# Fitting a helical minibinder to peptide deformylase

Peptide deformylase posed a mixed chemical problem. Part of the site offered nonpolar side chains and exposed glycine backbone, while another part was crowded with aspartate and glutamate. A binder had to cover the first without burying unpaired charges in the second. All structures and binding effects described here were inferred by computation, not observed.

Target sequence: MAIRNIITTENPILRQKAKKVHHFDSSLPKLVEDMFETMHEAHGVGLAAPQIALSIRVFVAEYEDRKVAIFNPEIIKAEGEEIGPEGCLSIPGYIGENIRRAAKVVVKGQDVRGKNIRVTGEGWFARIMQHEIDHLDGILFIDRLDRREDLREAGKEDFEEDEELTDIEGEDSTEEPALAD

Starting binder, 70 residues long: SVDSVLGYFGFFLYPAARHYGEENGLTDEEVEEAYQRVVRLARRNDIEDVDLIYRLMMRVLRRAIKRKRQ

In silico complex, binder last:
């Protein structure tokens, strides 16, 4: 129904520990709907409430054909390790490389009605849930970097000469490749 | 799957790409058009490499910026 504004790092809410939800009233289904709509408008597959300036412990995510909204999430099991890039709407223009996360997690919490749930995630779905839970604790992906040089600004590299991309774009003839300077 | 990789890109890498386009004079609509072209290309080519999707997006954006500045 309503698109919410996504805040950036100058807003101190992103550094606060979000508060548990104790009262599951009739306003929460609309909040969850708004969070999914905001997430989809931003072309994302996950969103934490602090990112829309609400310091409460809820995040939403969509993985393949599944939608989840988890209130008061806690990771109760974490296995393995995967390394990959991360960025988020609240730190625009930057990508963190080589961010280590558990490869598999089990998250417990409540659904929008306050019913206890458990969600298991693997791969990048596990990464999403860990990233979103960090937001609820005021932790940003830049806090997870092993090395400062792994923080990169988008647009510093030039891919004009990339032949693999040229082959891919050849299947969509609406765009012609430019010659490298 | 390609849709899984597009989800990863959309959440973790698109914000940086969008920012780059906007900082260089593209409107929200122009960035969205670039993104939809990348989605089309990724699906047609069954791209399951998130880095490749990112590189494609950045090249599409850079070319759009150049055309706008002509």
């Amino acid at each position: 129904m309503a698109i919410r504004n996504i805040i950036t790092t100058e807003n101190p809410i992103l550094r606060q520990k979000a508060k548990k939800v104790h009262h599951f009233d009739s306003s929460l289904p609309k909040l969850v709907e708004d969070m999914f709509e905001t997430m989809h408008e931003a072309h994302g597959v996950g969103l934490a409430a602090p990112q829309i300036a609400l310091s409460i412990r809820v995040f939403v995510a969509e993985y393949e054909d599944r939608k989840v909204a988890i209130f008061n999430p806690e990771i109760i099991k974490a296995e393995g390790e995967e390394i990959g890039p991360e960025g988020c709407l609240s730190i625009p223009g930057y990508i963190g490389e080589n961010i280590r996360r558990a490869a598999k997690v089990v998250v417990k919490g409540q659904d929008v009605r306050g019913k206890n749930i458990r969600v298991t995630g693997e791969g990048w779905f596990a990464r999403i849930m860990q990233h979103e839970i960090d937001h609820l604790d005021g932790i940003l992906f830049i806090d997870r970097l092993d090395r400062r040089e792994d923080l990169r600004e988008a647009g510093k590299e030039d891919f004009e000469e990339d032949e693999e991309l040229t082959d891919i774009e050849g299947e969509d003839s609406t765009e012609e490749p430019a010659l490298a300077d | 799957s390609v849709d899984s990789v597009l989800g990863y890109f959309g959440f973790f890498l698109y914000p940086a790409a969008r920012h780059y386009g906007e900082e260089n004079g593209l409107t929200d609509e122009e960035v969205e058009e670039a993104y939809q072209r990348v989605v089309r290309l990724a699906r047609r080519n069954d791209i399951e490499d998130v880095d490749l999707i990112y590189r494609l997006m950045m090249r599409v954006l850079r070319r759009a910026i150049k055309r706008k500045r002509q």

The binder's first helix lay along target residues P85 to I95 and reached target H131, while its third helix presented arginines to the acidic stretch. Below, residues belong to the binder unless marked as the target's. Each mutant was built on, and compared with, the best design so far, called the incumbent.

## The second helix and the aromatic contacts of the first

The first mutant, R44G, removed a second-helix arginine that had no lasting contact with the target. In the prediction, it came out level with the incumbent. Glycine made no contact either, suggesting that there had been little to lose, and the starting design stayed.

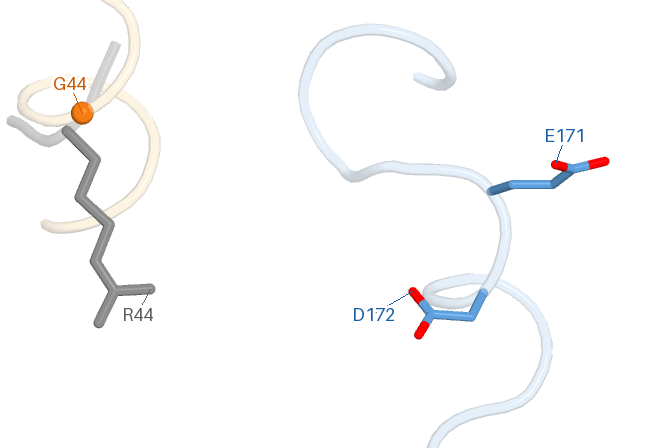
R44G is shown with the old side chain in gray, the new residue in orange and target E171 and D172 in blue. Here and below, any dashes link polar atoms that lie close in one sampled model; only those that persist from model to model count as bonds in the text.

F12R replaced a first-helix ring that rested against target E86, R127, I128 and H131, at a position sharing a backbone hydrogen bond with target G87. Given this replacement, the model expected diminished binding. Arginine reached target V45, hydrogen-bonded to target H131 and formed a salt bridge with target E132, but these apparently could not repay the lost ring packing and backbone bond.

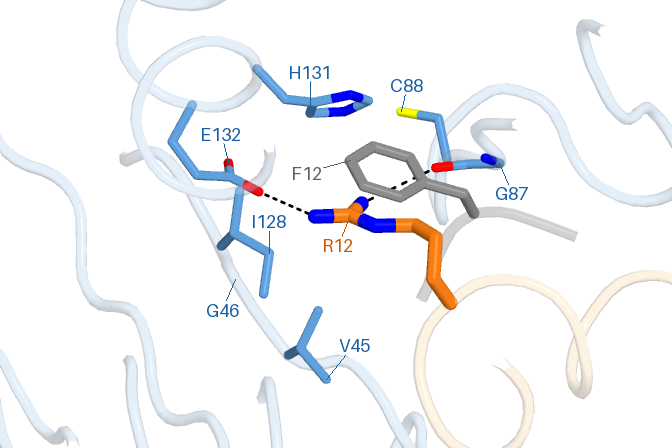
F12R is shown among target V45, G87, I128, H131 and E132.

## The first helix beside target I95 and A154

A16I enlarged an alanine that touched target G93 and I95. The replacement was predicted to leave affinity about the same and was not kept. Isoleucine added target G87, while P15 lost target C88 and Y20 lost target A154, so gains and losses may have cancelled.

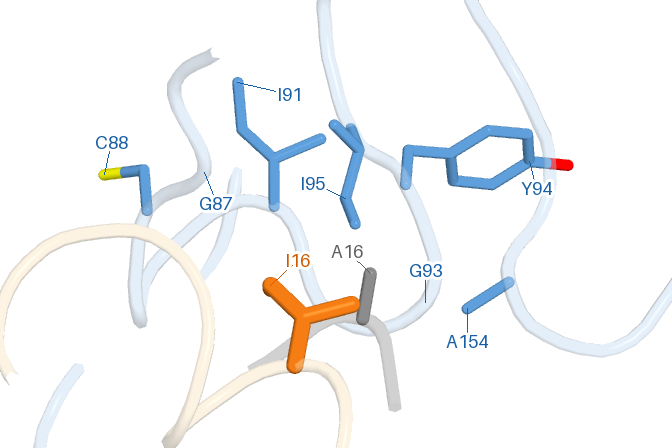
A16I is shown near target G87, G93, Y94 and I95.

A16W put the largest side chain in that same spot over target G93 and I95. The mutant was computed to fall far behind the incumbent. Tryptophan exchanged target I95 for target A154, and Y8 lost its hold on target P85 and R127. The rigid ring probably shifted the helix.

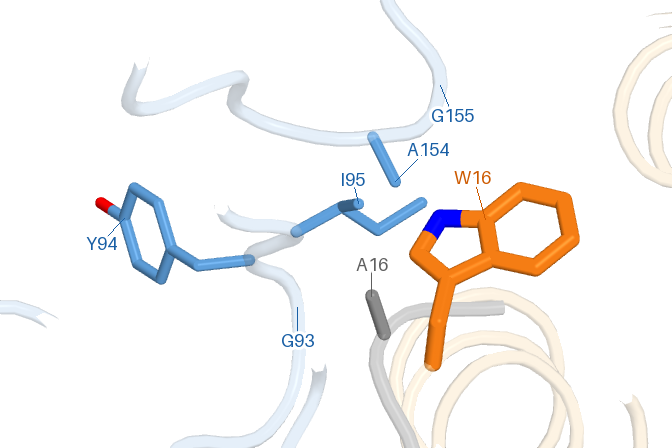
A16W is shown with target G93, I95 and A154.

A16M offered target G93 and I95 a long, flexible chain in place of the alanine's methyl group. The model expected essentially unaltered binding, so alanine stayed. Methionine kept both neighbours and added target A154, although F12 lost its backbone bond to target G87. Flexibility may have made the extra bulk tolerable.

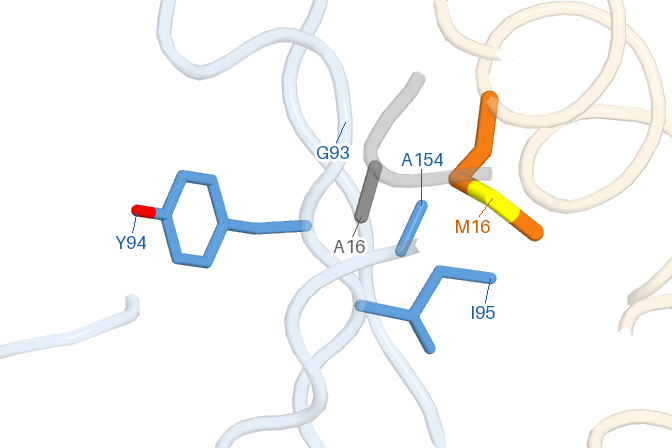
A16M is shown beside target G93, Y94, I95 and A154.

One turn along, Y20R replaced a tyrosine lying against target A154 and G155. This compromised predicted affinity. Arginine touched the same residues, but R62 lost its hydrogen bond to the backbone of target G155. A flat ring plausibly covered these small residues better than a flexible, charged chain.

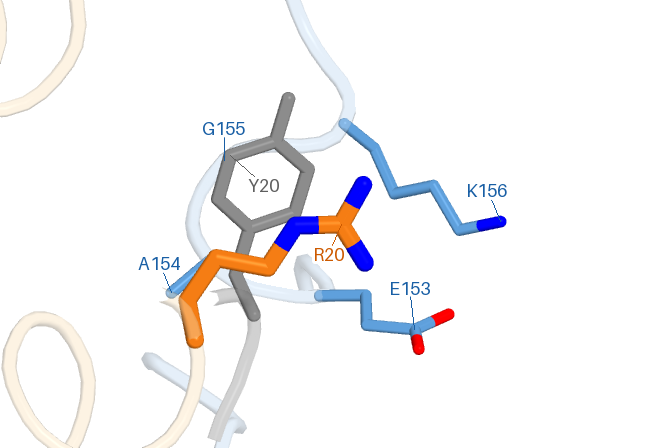
Y20R is shown with target E153, A154, G155 and K156.

Y20L swapped the same ring on target A154 and G155 for a shorter, nonpolar side chain. The calculation placed it behind the incumbent. Leucine reached only target G155, again suggesting that the ring's breadth mattered.

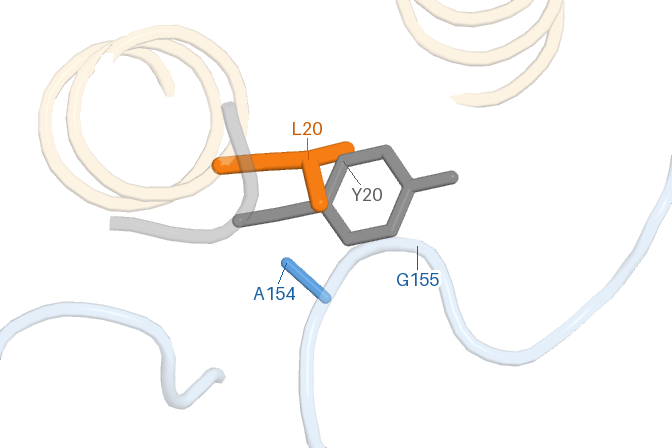
Y20L is shown next to target A154 and G155.

A16V added a small branch to the alanine facing target G93 and I95. Given valine, binding was expected to change little, and the incumbent stood. The side chain picked up target Y94 as P15 lost target C88, which looked like another even trade.

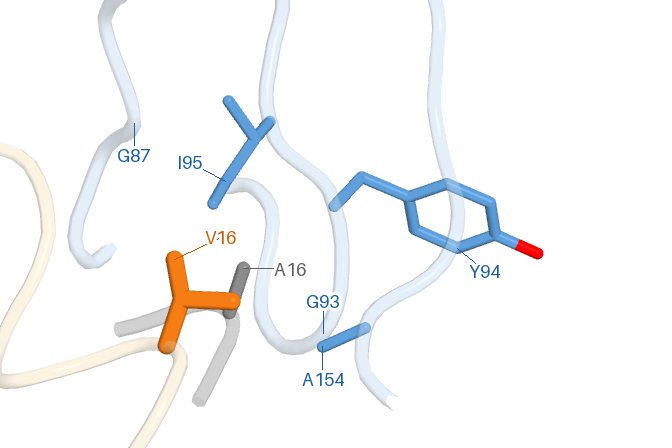
A16V is shown near target G93, Y94 and I95.

A17W enlarged the next alanine, which only grazed target A154. The replacement severely reduced computed affinity. Tryptophan made no better contact, while Y8 lost its hydrogen bond to target P85 and F12 lost target I128. The bulk may have disturbed how the helix was seated.

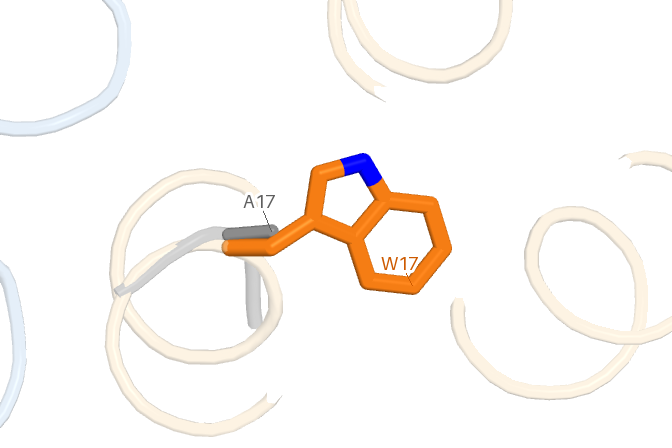
A17W is shown with no target residue close enough to be drawn.

## Around target G87, C88 and H43

F12N put a small amide in place of the ring that met target E86, R127, I128 and H131. The mutant was predicted to trail the incumbent by a wide margin. Asparagine retained the backbone bond to target G87 but packed only against target E86. Together with F12R, this implied that the ring's nonpolar surface was an anchor.

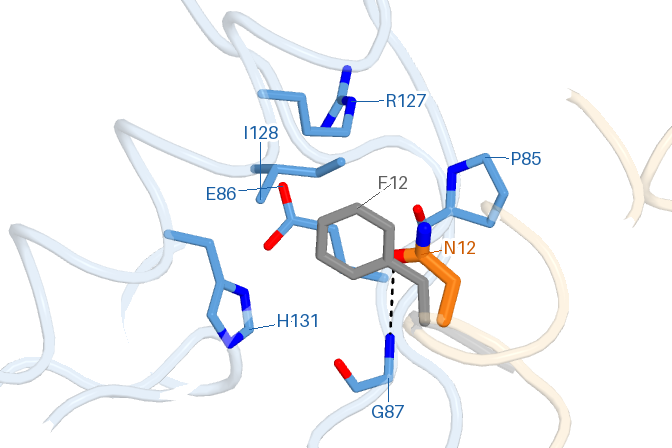
F12N is shown among target E86, G87, R127, I128 and H131.

E32G removed a second-helix glutamate that hydrogen-bonded to target H43. The model expected much the same binding, and the replacement was not adopted. Glycine had no stable partner. The bond was perhaps worth little, as is common where water competes for polar groups.

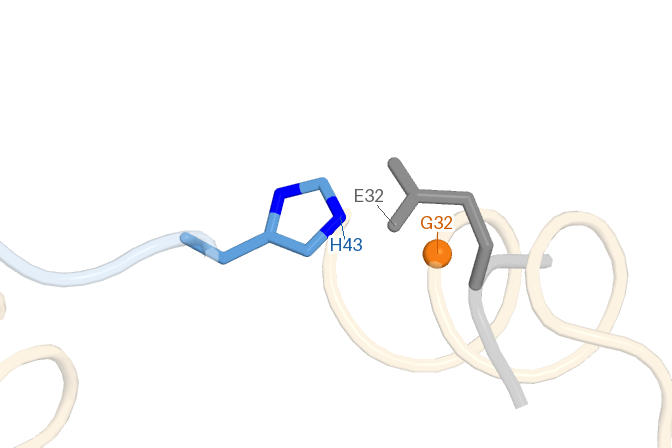
E32G is shown with target H43.

A16L returned to the alanine on target G93 and I95. The replacement lowered predicted affinity. Leucine added target Y94 and A154, but Y8 lost packing against target P85 and F12 lost target R127. F12's backbone bond went too, though methionine had survived that loss. Shape offered a possible explanation: leucine and tryptophan branch farther from the backbone than valine and isoleucine, and methionine is unbranched.

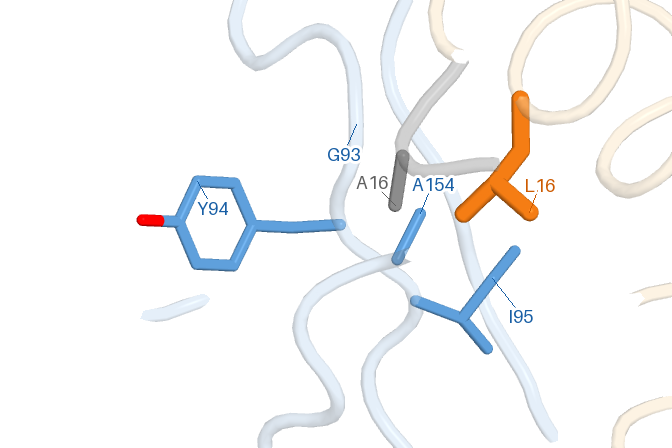
A16L is shown beside target G93, Y94, I95 and A154.

P15L replaced a first-helix proline nestled against target C88 and L89. In the model, it finished far behind the incumbent. Leucine touched the same pair, but F11 lost target G46 and H131, suggesting that proline's compact shape helped position its neighbours.

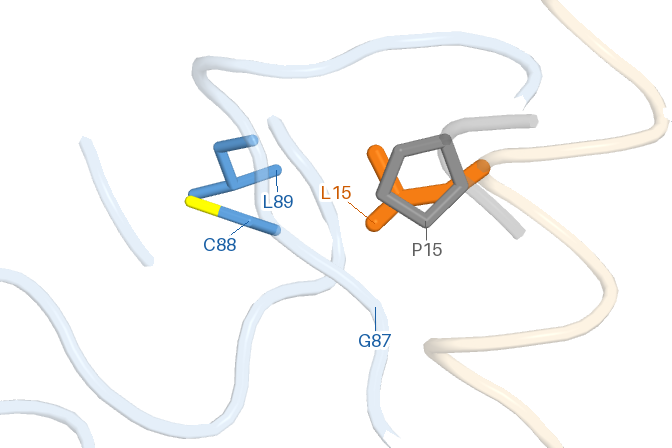
P15L is shown with target G87, C88 and L89.

P15G removed the proline ring from target C88 and L89 altogether. Given glycine, expected binding was greatly diminished. The binder could not be placed reliably, so no new contacts could be read. With both larger and smaller residues disfavored, proline's particular geometry seemed important.

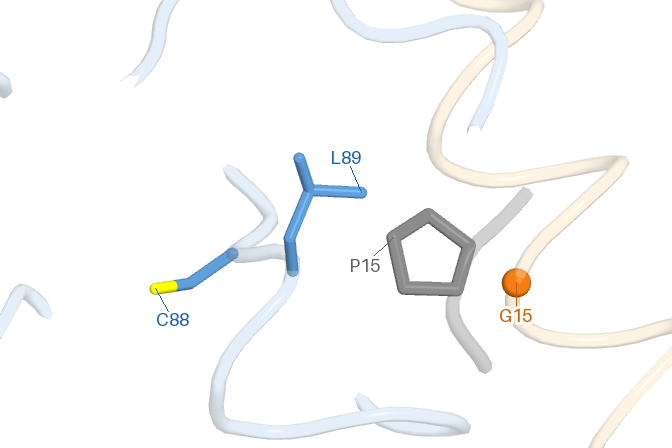
P15G is shown near target C88 and L89.

## The binder's loop and the flanks of the first helix

D46R reversed a charge in the loop between the second and third helices, where aspartate had no persistent target contact. The replacement boosted predicted affinity, and this mutant became the incumbent. Arginine found no direct partner either, although Y54 gained packing and a hydrogen bond with target R152. Longer-range attraction to the acidic target may have helped, but the contacts did not establish a cause.

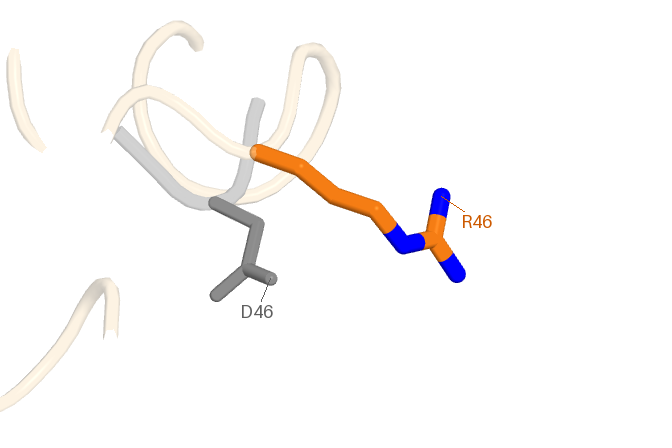
D46R is shown with no target residue near enough to be drawn.

With R46 in place, R18Q neutralized a first-helix arginine that brushed target E41, A42 and H43. It was computed to come out behind the new incumbent and was dropped. Glutamine still skimmed target A42 and H43 but not target E41, so a loose charge attraction may have been lost.

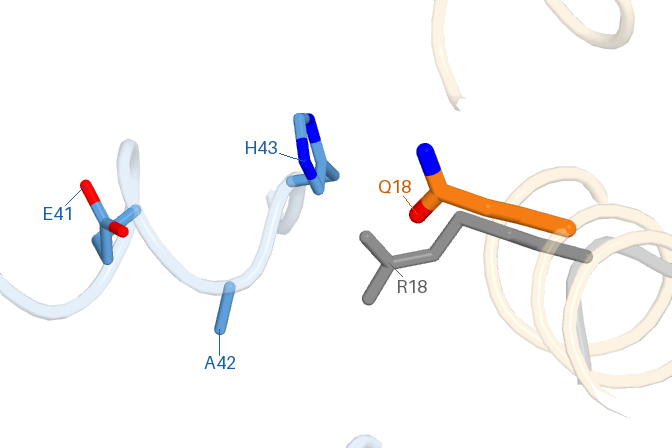
R18Q is shown with target E41, A42 and H43.

L13H, also made alongside R46, replaced a first-helix leucine resting on target P85 and I95. Given histidine, the model expected improved binding, and the mutant became the incumbent. Histidine kept both partners, while Y54 lost its contacts with target R152. A flat, partly polar ring might have suited this surface, but the contacts did not explain the gain.

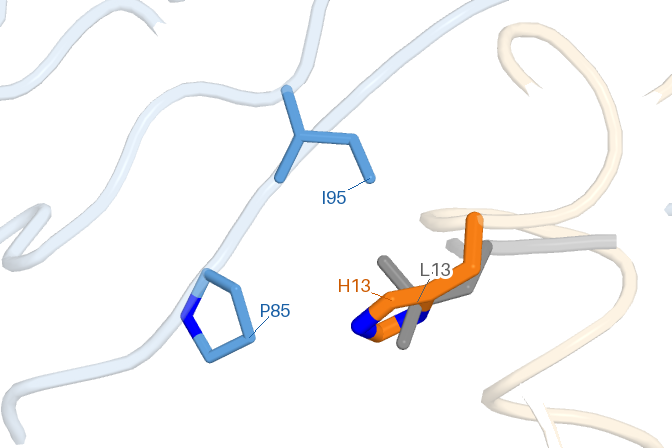
L13H is shown beside target P85 and I95.

## The whole interface

The best design carried L13H and D46R and was predicted to bind far better than the start, with a confidently modelled interface.

Final sequence: SVDSVLGYFGFFHYPAARHYGEENGLTDEEVEEAYQRVVRLARRNRIEDVDLIYRLMMRVLRRAIKRKRQ

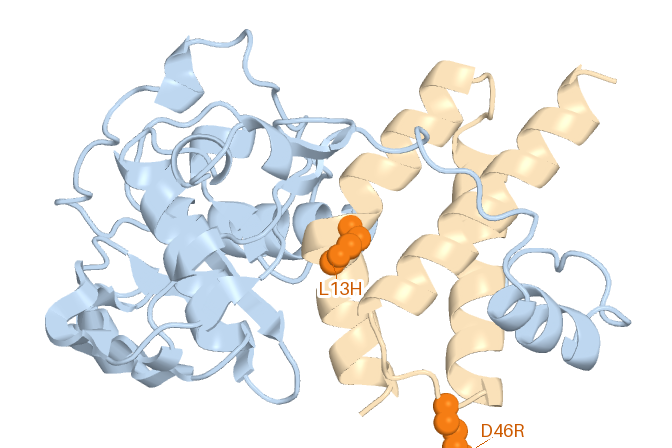
The final complex is shown with the target in pale blue, the binder in pale orange and the side chains from L13H and D46R as orange spheres.

The predictions favored a closely seated first helix, with phenylalanine at 12 against target I128 and H131, proline at 15 against target C88 and L89, tyrosine at 20 over target A154 and G155, and histidine rather than leucine at 13. Y8 and F11 added aromatic packing, and R55, R59, R62 and R63 engaged the acidic stretch, though none of these was varied. Arginine was preferred at 18 and 46, whereas the side chains at 32 and 44 appeared dispensable.

Alanine sufficed at 16, where valine, isoleucine and methionine were merely tolerated. The predictions argued against leucine or tryptophan there, against tryptophan at 17, and against giving up the rings at 12, 15 and 20, even in exchange for new contacts.